The binder covers a mostly helical face of DUF1819, an inner membrane protein from Blautia. This surface combines a patch of aromatic and small side chains with a scattering of charges, and it takes in the target's N-terminal stretch and neighbouring loops.

Target sequence: MIEVNILKEPYYCRTKDLLWSRETRQMFELLVNEKKTIAEFKELAEKENIFNAASVNRAGNIWTALARRNAAVEDEFRIVYLDSSSEMQKLMSIVLIMLTDRTFYEFMDNIFKEKLIIGDLHISDADVIGFIHDIQTRDERAAKWTDGGIKKLRSQYLMILRDAELIPKELKNRNIIRPILSPEVTDYLNENGMDRIRGILVGERV

The starting binder is a 75-residue minibinder that meets the target with two helices.

Starting sequence: HKSKLSEAERRRLRRMAERIAEILRIFRAIEEEIEEEEDESGESSEVFDDMMVFLFEVMEVLYAALFAIQKKLRG

Folding the sequences together gives this model.
Amino acid sequence: MIEVNILKEPYYCRTKDLLWSRETRQMFELLVNEKKTIAEFKELAEKENIFNAASVNRAGNIWTALARRNAAVEDEFRIVYLDSSSEMQKLMSIVLIMLTDRTFYEFMDNIFKEKLIIGDLHISDADVIGFIHDIQTRDERAAKWTDGGIKKLRSQYLMILRDAELIPKELKNRNIIRPILSPEVTDYLNENGMDRIRGILVGERV
Amino acid sequence: HKSKLSEAERRRLRRMAERIAEILRIFRAIEEEIEEEEDESGESSEVFDDMMVFLFEVMEVLYAALFAIQKKLRG
Repeated sequence: MIEVNILKEPYYCRTKDLLWSRETRQMFELLVNEKKTIAEFKELAEKENIFNAASVNRAGNIWTALARRNAAVEDEFRIVYLDSSSEMQKLMSIVLIMLTDRTFYEFMDNIFKEKLIIGDLHISDADVIGFIHDIQTRDERAAKWTDGGIKKLRSQYLMILRDAELIPKELKNRNIIRPILSPEVTDYLNENGMDRIRGILVGERV
Repeated sequence: HKSKLSEAERRRLRRMAERIAEILRIFRAIEEEIEEEEDESGESSEVFDDMMVFLFEVMEVLYAALFAIQKKLRG
């Protein structure tokens, strides 16, 4: 049901968001283990610079994205995340983005999943730009996105995929690395109404 | 008395979930507007920082209500 809600949201061109799986781990440790509030987490991010961000503004941008993602999940997700390997935390961070960003959800559903299904394990610049242009033909708000915003969005999506190890870190290598979900994450997604997200990640039609 | 949901109760719960989801979409639009304003000014305000915290806290409660409704509809 949460997946159905994301498909009713507006398309956003979020050019500042990254995967932030390590920072997500820091946040969930504070919220779950230390019983901190989201407000206390903001103080740590901005005053103590626990992310080692280049500026207070950057730390605030990270906090904002993580607070948005945190609001969409509950303690079971947070506990599974904390108990997972770093590789699985990266994939769970992809889930967090998909739960809170319709544009990214549809990119994963329409491009990434389909590439896995047909076995065309490569994501080109044209794949990303073509996806964005398709949204622009269907949505009046997206039609107003600037060329500069579109180029930034493409760069962010590729960086998110690289950070999640869904494509290699080498900038010219766009070969998709098939993800493997742990049994614990698979069970969580199936049991919590996220069957479609699981299918997107592993290349299954659900 | 161990109650199962009637079809009328199921319809009411589905309507409540749709209205909560609509409220969440409005809150997300407000959050995006604040972020856009901070980008244009190049600075954040303590007043808007406090408002952002409250906004995310309210959204978390609304998501929790959605989860609870979904559980009842599945049971």

The binder's first helix makes mainly charged contacts, with target K8, E9, R14, K16 and R68. Its second helix lies across target W63, A67, A71 and A72. Each candidate is made from, and compared with, the best design so far, called the working design. All structures and changes in binding are computed, and none has been checked by experiment.

With R28K, the binder's predicted hold on the target is essentially unchanged. Arginine at this first-helix position pairs with target E9 and rests against R68, close to the like charges of R14 and R68. Lysine keeps the salt bridge but gives up both the R68 packing and the close like charges, perhaps an even trade. Arginine stays.

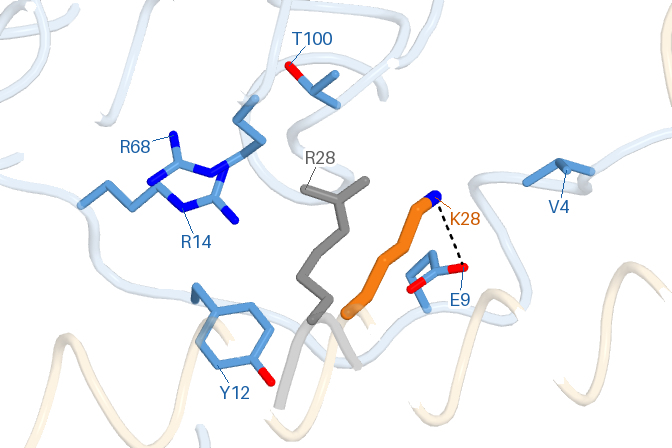
R28K near target E9, R14 and R68, with the old side chain in gray, the new one in orange and target residues in blue. Throughout, dashed lines are the polar contacts of just the one model drawn; a bond that most other predictions lack is treated as absent in the text.

E32Q makes the binder stickier toward the target in the model. The first-helix glutamate lies against target Y12 and forms a salt bridge with R14. Glutamine keeps the Y12 contact and hydrogen-bonds to R14 instead. These contacts do not clearly explain the gain, though a neutral amide may be less costly to shield from water. Q32 joins the working design.

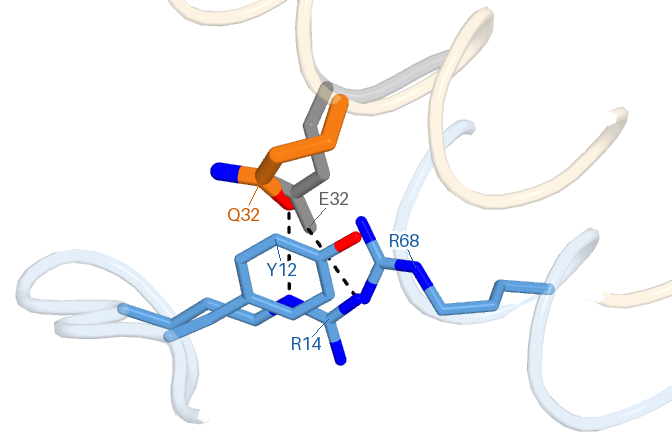
E32Q with target Y12, R14 and R68.

Next to the working design, the V53W variant is predicted to bind far worse. The second-helix valine nestles against target A39 and W63, whereas the variant cannot be placed on the target with confidence. A large indole ring probably does not fit where the compact valine does, and the mutation is dropped.

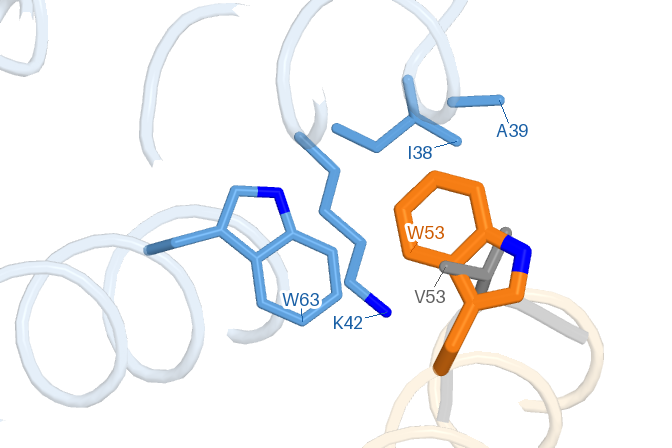
V53W with target I38, A39, K42 and W63.

Judged against the working design, E18F+E35M+F56I confers greatly diminished predicted binding, with no reliable pose. In the first helix, E18 has no lasting target contact by this point, while E35 touches target T64 and pairs with R68. In the second, F56 packs against target W63, T64, A67 and R68. Losing that broad ring is a plausible cause, but this candidate cannot separate the three mutations. None is kept.

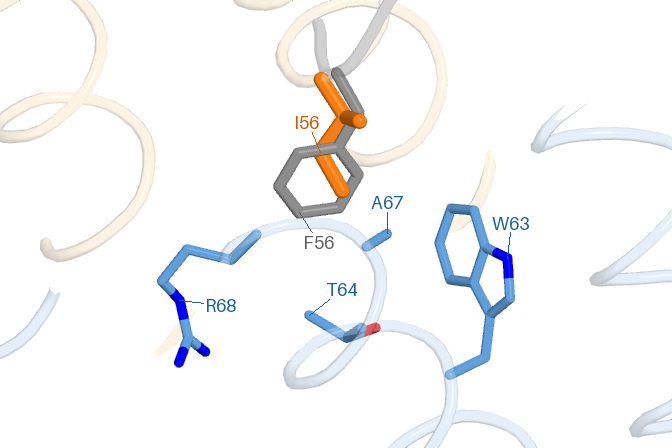
F56I, one of the three mutations, with target W63, T64, A67 and R68.

Given F56Y, the binder is expected to bind far less readily, and its placement becomes uncertain. Tyrosine adds only a hydroxyl to the ring that sits among target W63, T64, A67 and R68. The inference is that this site lacks either room or a hydrogen-bond partner for the extra group. Phenylalanine remains.

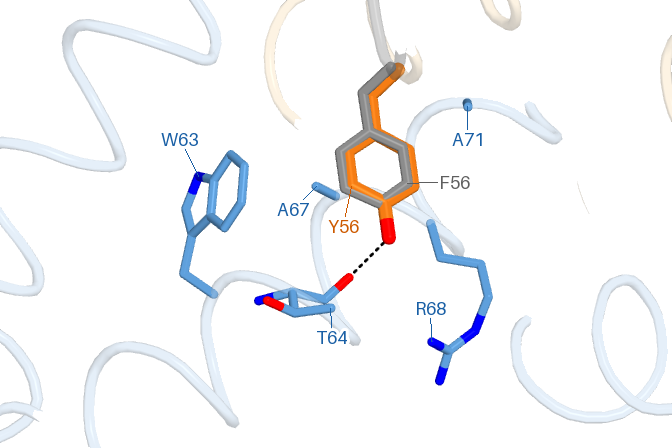
F56Y with target W63, T64, A67, R68 and A71.

For M59R, computed binding deteriorates sharply, and no dependable pose emerges. The second-helix methionine only grazes target A71, so lost contact hardly accounts for the result. Arginine may bring an unwelcome charge near target R68, or disturb the binder's own packing. Methionine is retained.

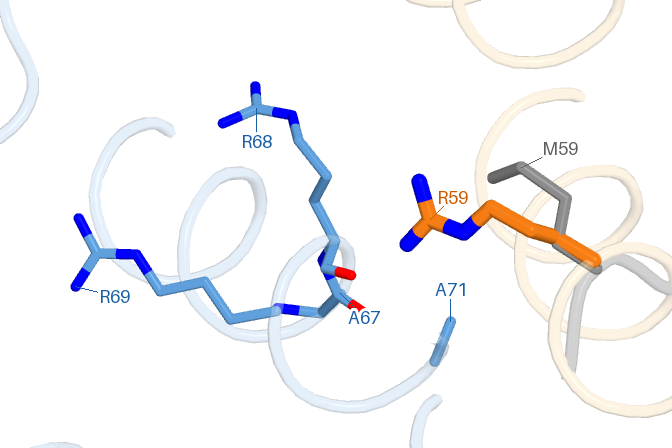
M59R, overlaid on the earlier design's pose, with target A67, R68, R69 and A71.

With D39L, the modelled hold on the target loosens. The first-helix aspartate forms a salt bridge with target K16, which leucine cannot make, and the variant has no well-defined position on the target. The charge pair seems to help anchor this end of the helix, so D39 stays.

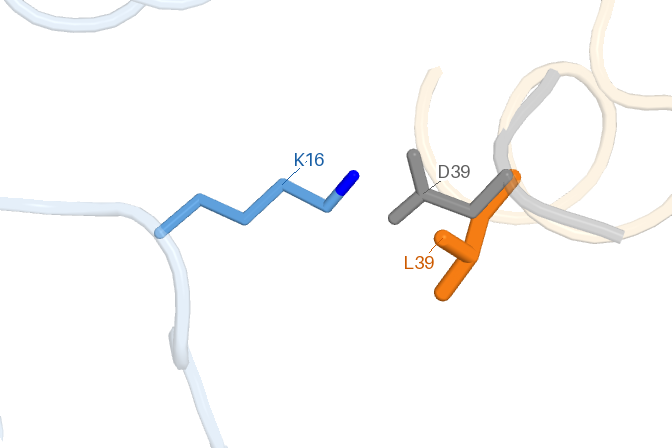
D39L with target K16.

Y63W leaves the binder less sticky in the prediction. The binder's second-helix tyrosine lies over target A71 and A72, whose small side chains let a flat ring come close. Tryptophan yields no trustworthy pose, perhaps because its wider ring overfills that space. It is not adopted.

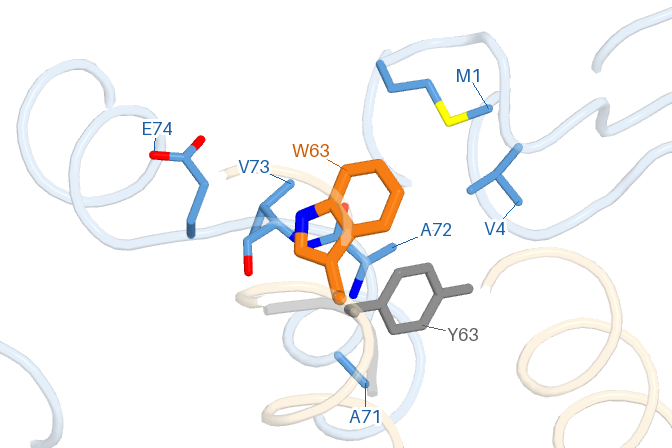
Binder Y63W with target A71, A72, V73 and E74.

Compared with the working design, the A29P variant is computed to bind worse, and its pose is unresolved. The alanine only brushes target Y12. Proline lacks the backbone NH that a helix needs for hydrogen bonding, so the likely problem is distortion of the first helix. A29 remains.

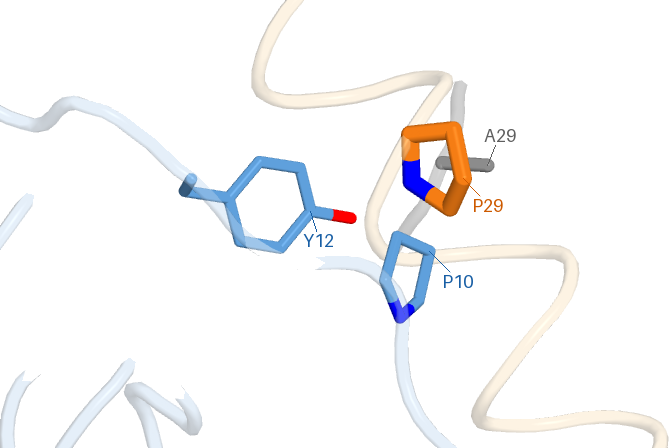
A29P with target P10 and Y12.

F67R confers greatly improved predicted binding over the working design. The second-helix phenylalanine rests on target A72, V73 and E74, while arginine packs against E74 alone. Fewer residues are touched, yet a positive, water-compatible side chain may suit this acidic spot better than a hydrophobic ring. No salt bridge appears, so that explanation is tentative. R67 is carried forward.

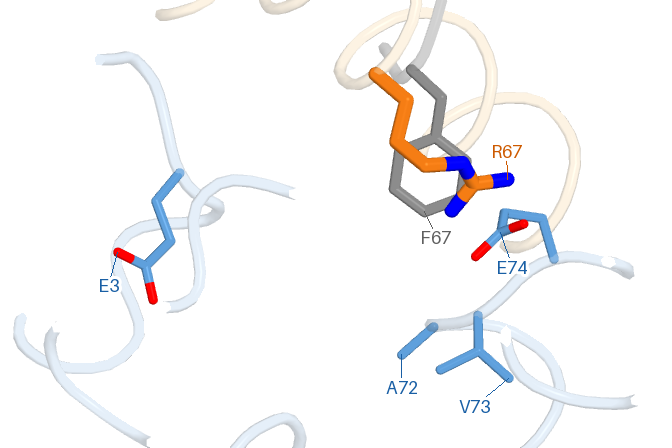
F67R with target E3, A72, V73 and E74.

Carrying A29E+I30R+Q70D, the binder is expected to bind about as before. In the first helix, position 29 trades its light touch on target Y12 for a salt bridge with R141, and position 30 makes no lasting contact as either residue. Second-helix position 70 stays against target M1, and binder R74 gains a hydrogen bond to the backbone of target E191. The added polar contacts bring no net benefit, and the set is left behind.

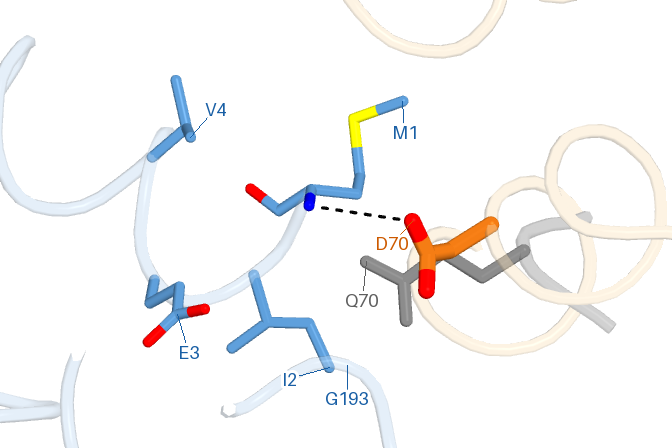
Q70D, one of the three mutations, with target M1, I2, E3 and V4.

For V53L, modelled binding falls steeply. Leucine keeps valine's contacts with target A39 and W63 and also reaches I38. However, binder D49 loses its salt bridge to target K42, and binder M52 comes off target W63. The longer side chain seems to prop this part of the second helix away, which agrees with the tryptophan result. Valine stays.

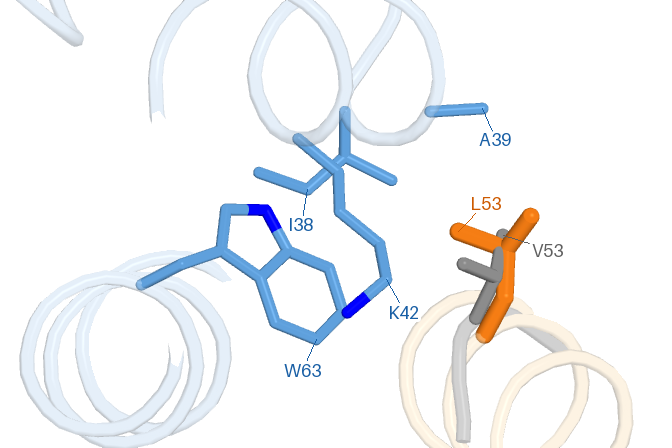
V53L with target I38, A39, K42 and W63.

With R28Y+D50N+Q70D, the predicted hold tightens. Tyrosine 28 gives up arginine's salt bridge to target E9 but packs against both E9 and R68. Second-helix position 50 has no lasting contact before or after, and position 70 still touches target M1. Elsewhere, binder R25 gains a backbone hydrogen bond with E9, M52 reaches target T64 and L66 meets target I2, while Q32 loses its hydrogen bond to R14. A neutral ring may sit well between opposite charges, but no single mutation can take the credit. All three enter the working design.

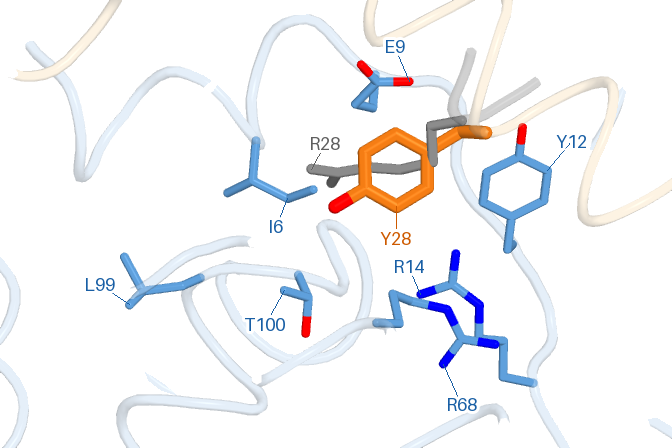
R28Y, one of the three mutations, with target E9, Y12, R14 and R68.

S44W+M52L+A65R makes the binder no more or less sticky in the calculation. In the loop between the helices, tryptophan 44 skims target K42, E46 and N57, where serine had no lasting contact. Leucine 52 keeps methionine's packing on target W63 but loses T64. Second-helix position 65 stays clear of the target, and binder R67 picks up target V73. Small gains and losses may cancel, and none of the mutations is kept.

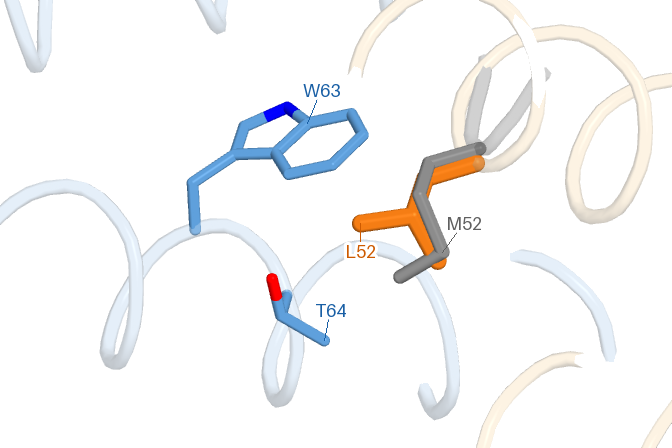
M52L, one of the three mutations, with target W63 and T64.

Next to the working design, the Y63G variant is predicted to bind worse. Glycine removes the ring's packing on target A71 and A72 and may also loosen the helix. Binder R25 loses its hydrogen bond with target E9, Y28 leaves E9, and L66 leaves I2. New contacts from binder E18 to target K8 and from R67 to V73 apparently do not compensate. Tyrosine, which outperforms both a larger and a smaller residue, remains.

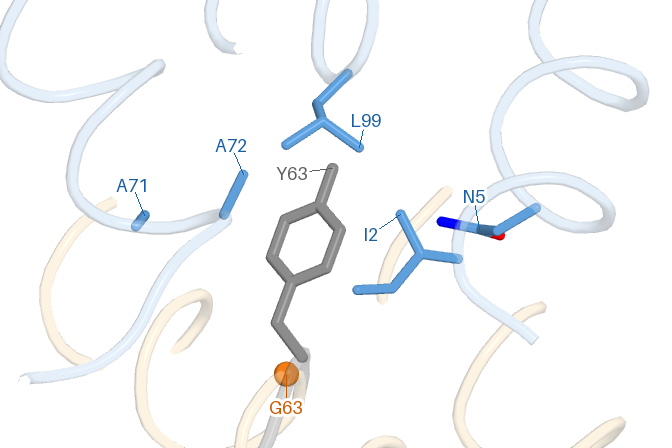
Binder Y63G with target I2, N5, A71 and A72.

Judged against the working design, E35M confers no real change in computed binding. Methionine keeps the contact with target T64 but forfeits the salt bridge to R68. That pair seems dispensable, perhaps because binder E31 also serves R68. This suggests that E35M was not the main problem in the earlier combination with E18F and F56I. Glutamate stays.

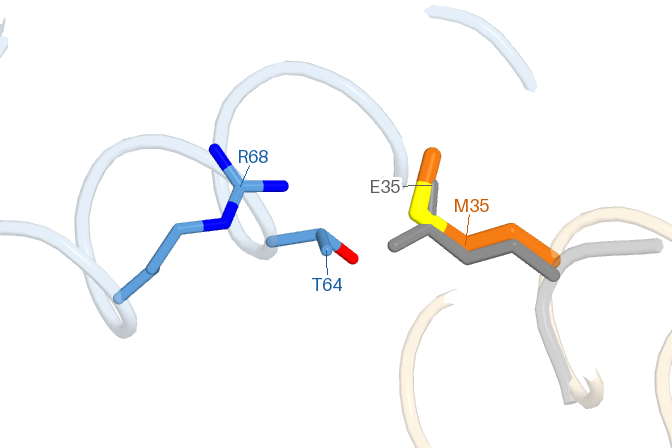
E35M with target T64 and R68.

Given A29E alone, the binder is expected to bind much as before. Where alanine only brushes target Y12, glutamate hydrogen-bonds with it and forms a salt bridge with R141. Such bonds may merely replace those the groups already make with water. The mutation is not taken up.

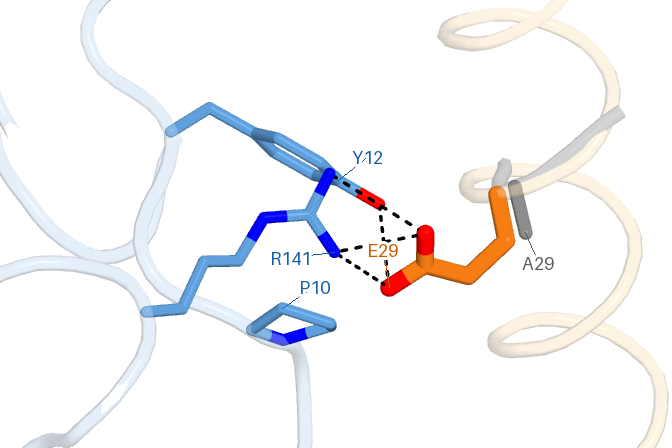
A29E with target P10, Y12 and R141.

For Y28E, predicted binding deteriorates severely. The ring's packing on target E9 and R68 disappears, and the binder adopts a different pose in which the glutamate hydrogen-bonds to target S55. Arginine, lysine and tyrosine are all accommodated here, so repulsion from target E9 is a reasonable suspect. Y28 is retained.

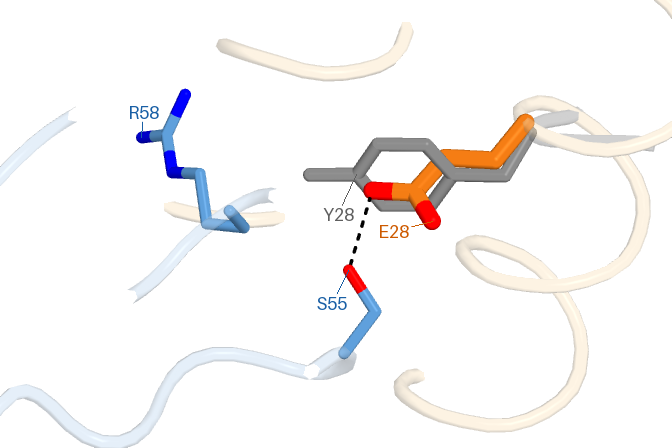
Y28E with target S55 and R58, with the previous binder overlaid on the new pose.

The best design overall carries R28Y+E32Q+D50N+F67R+Q70D. It is predicted to bind far better than the starting binder, and its interface is modelled with confidence. In this complex, binder R67 packs against target I2 and E74 and hydrogen-bonds to the backbone of A72.

Final sequence: HKSKLSEAERRRLRRMAERIAEILRIFYAIEQEIEEEEDESGESSEVFDNMMVFLFEVMEVLYAALRAIDKKLRG

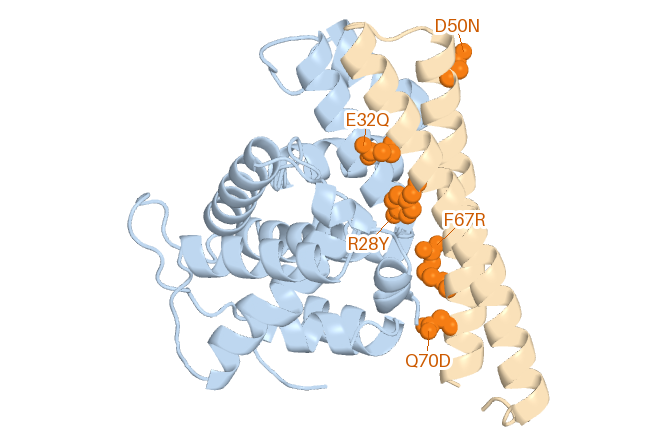
The whole final complex, with the target in pale blue, the binder in pale orange and side chains that differ from the start as orange spheres.

For this target, the predictions favor a closely fitted second helix. They call for a compact valine at binder position 53 against target A39 and W63, phenylalanine at 56 among target W63, T64, A67 and R68, and tyrosine at 63 over target A71 and A72. Near target E74, they strongly prefer arginine to phenylalanine at binder position 67. On the first helix, they favor glutamine over glutamate at 32 beside target Y12, and aspartate at 39 for target K16. Tyrosine at 28, against target E9 and R68, belongs to the best combination, although its own contribution is untested.

The predictions argue against extra bulk at binder position 53, a hydroxyl at 56, arginine at 59, tryptophan or glycine at 63, leucine at 39, proline at 29 and a negative charge at 28. Salt bridges from positions 29 and 35 make little computed difference, so an added contact is not in itself a reason to expect tighter binding.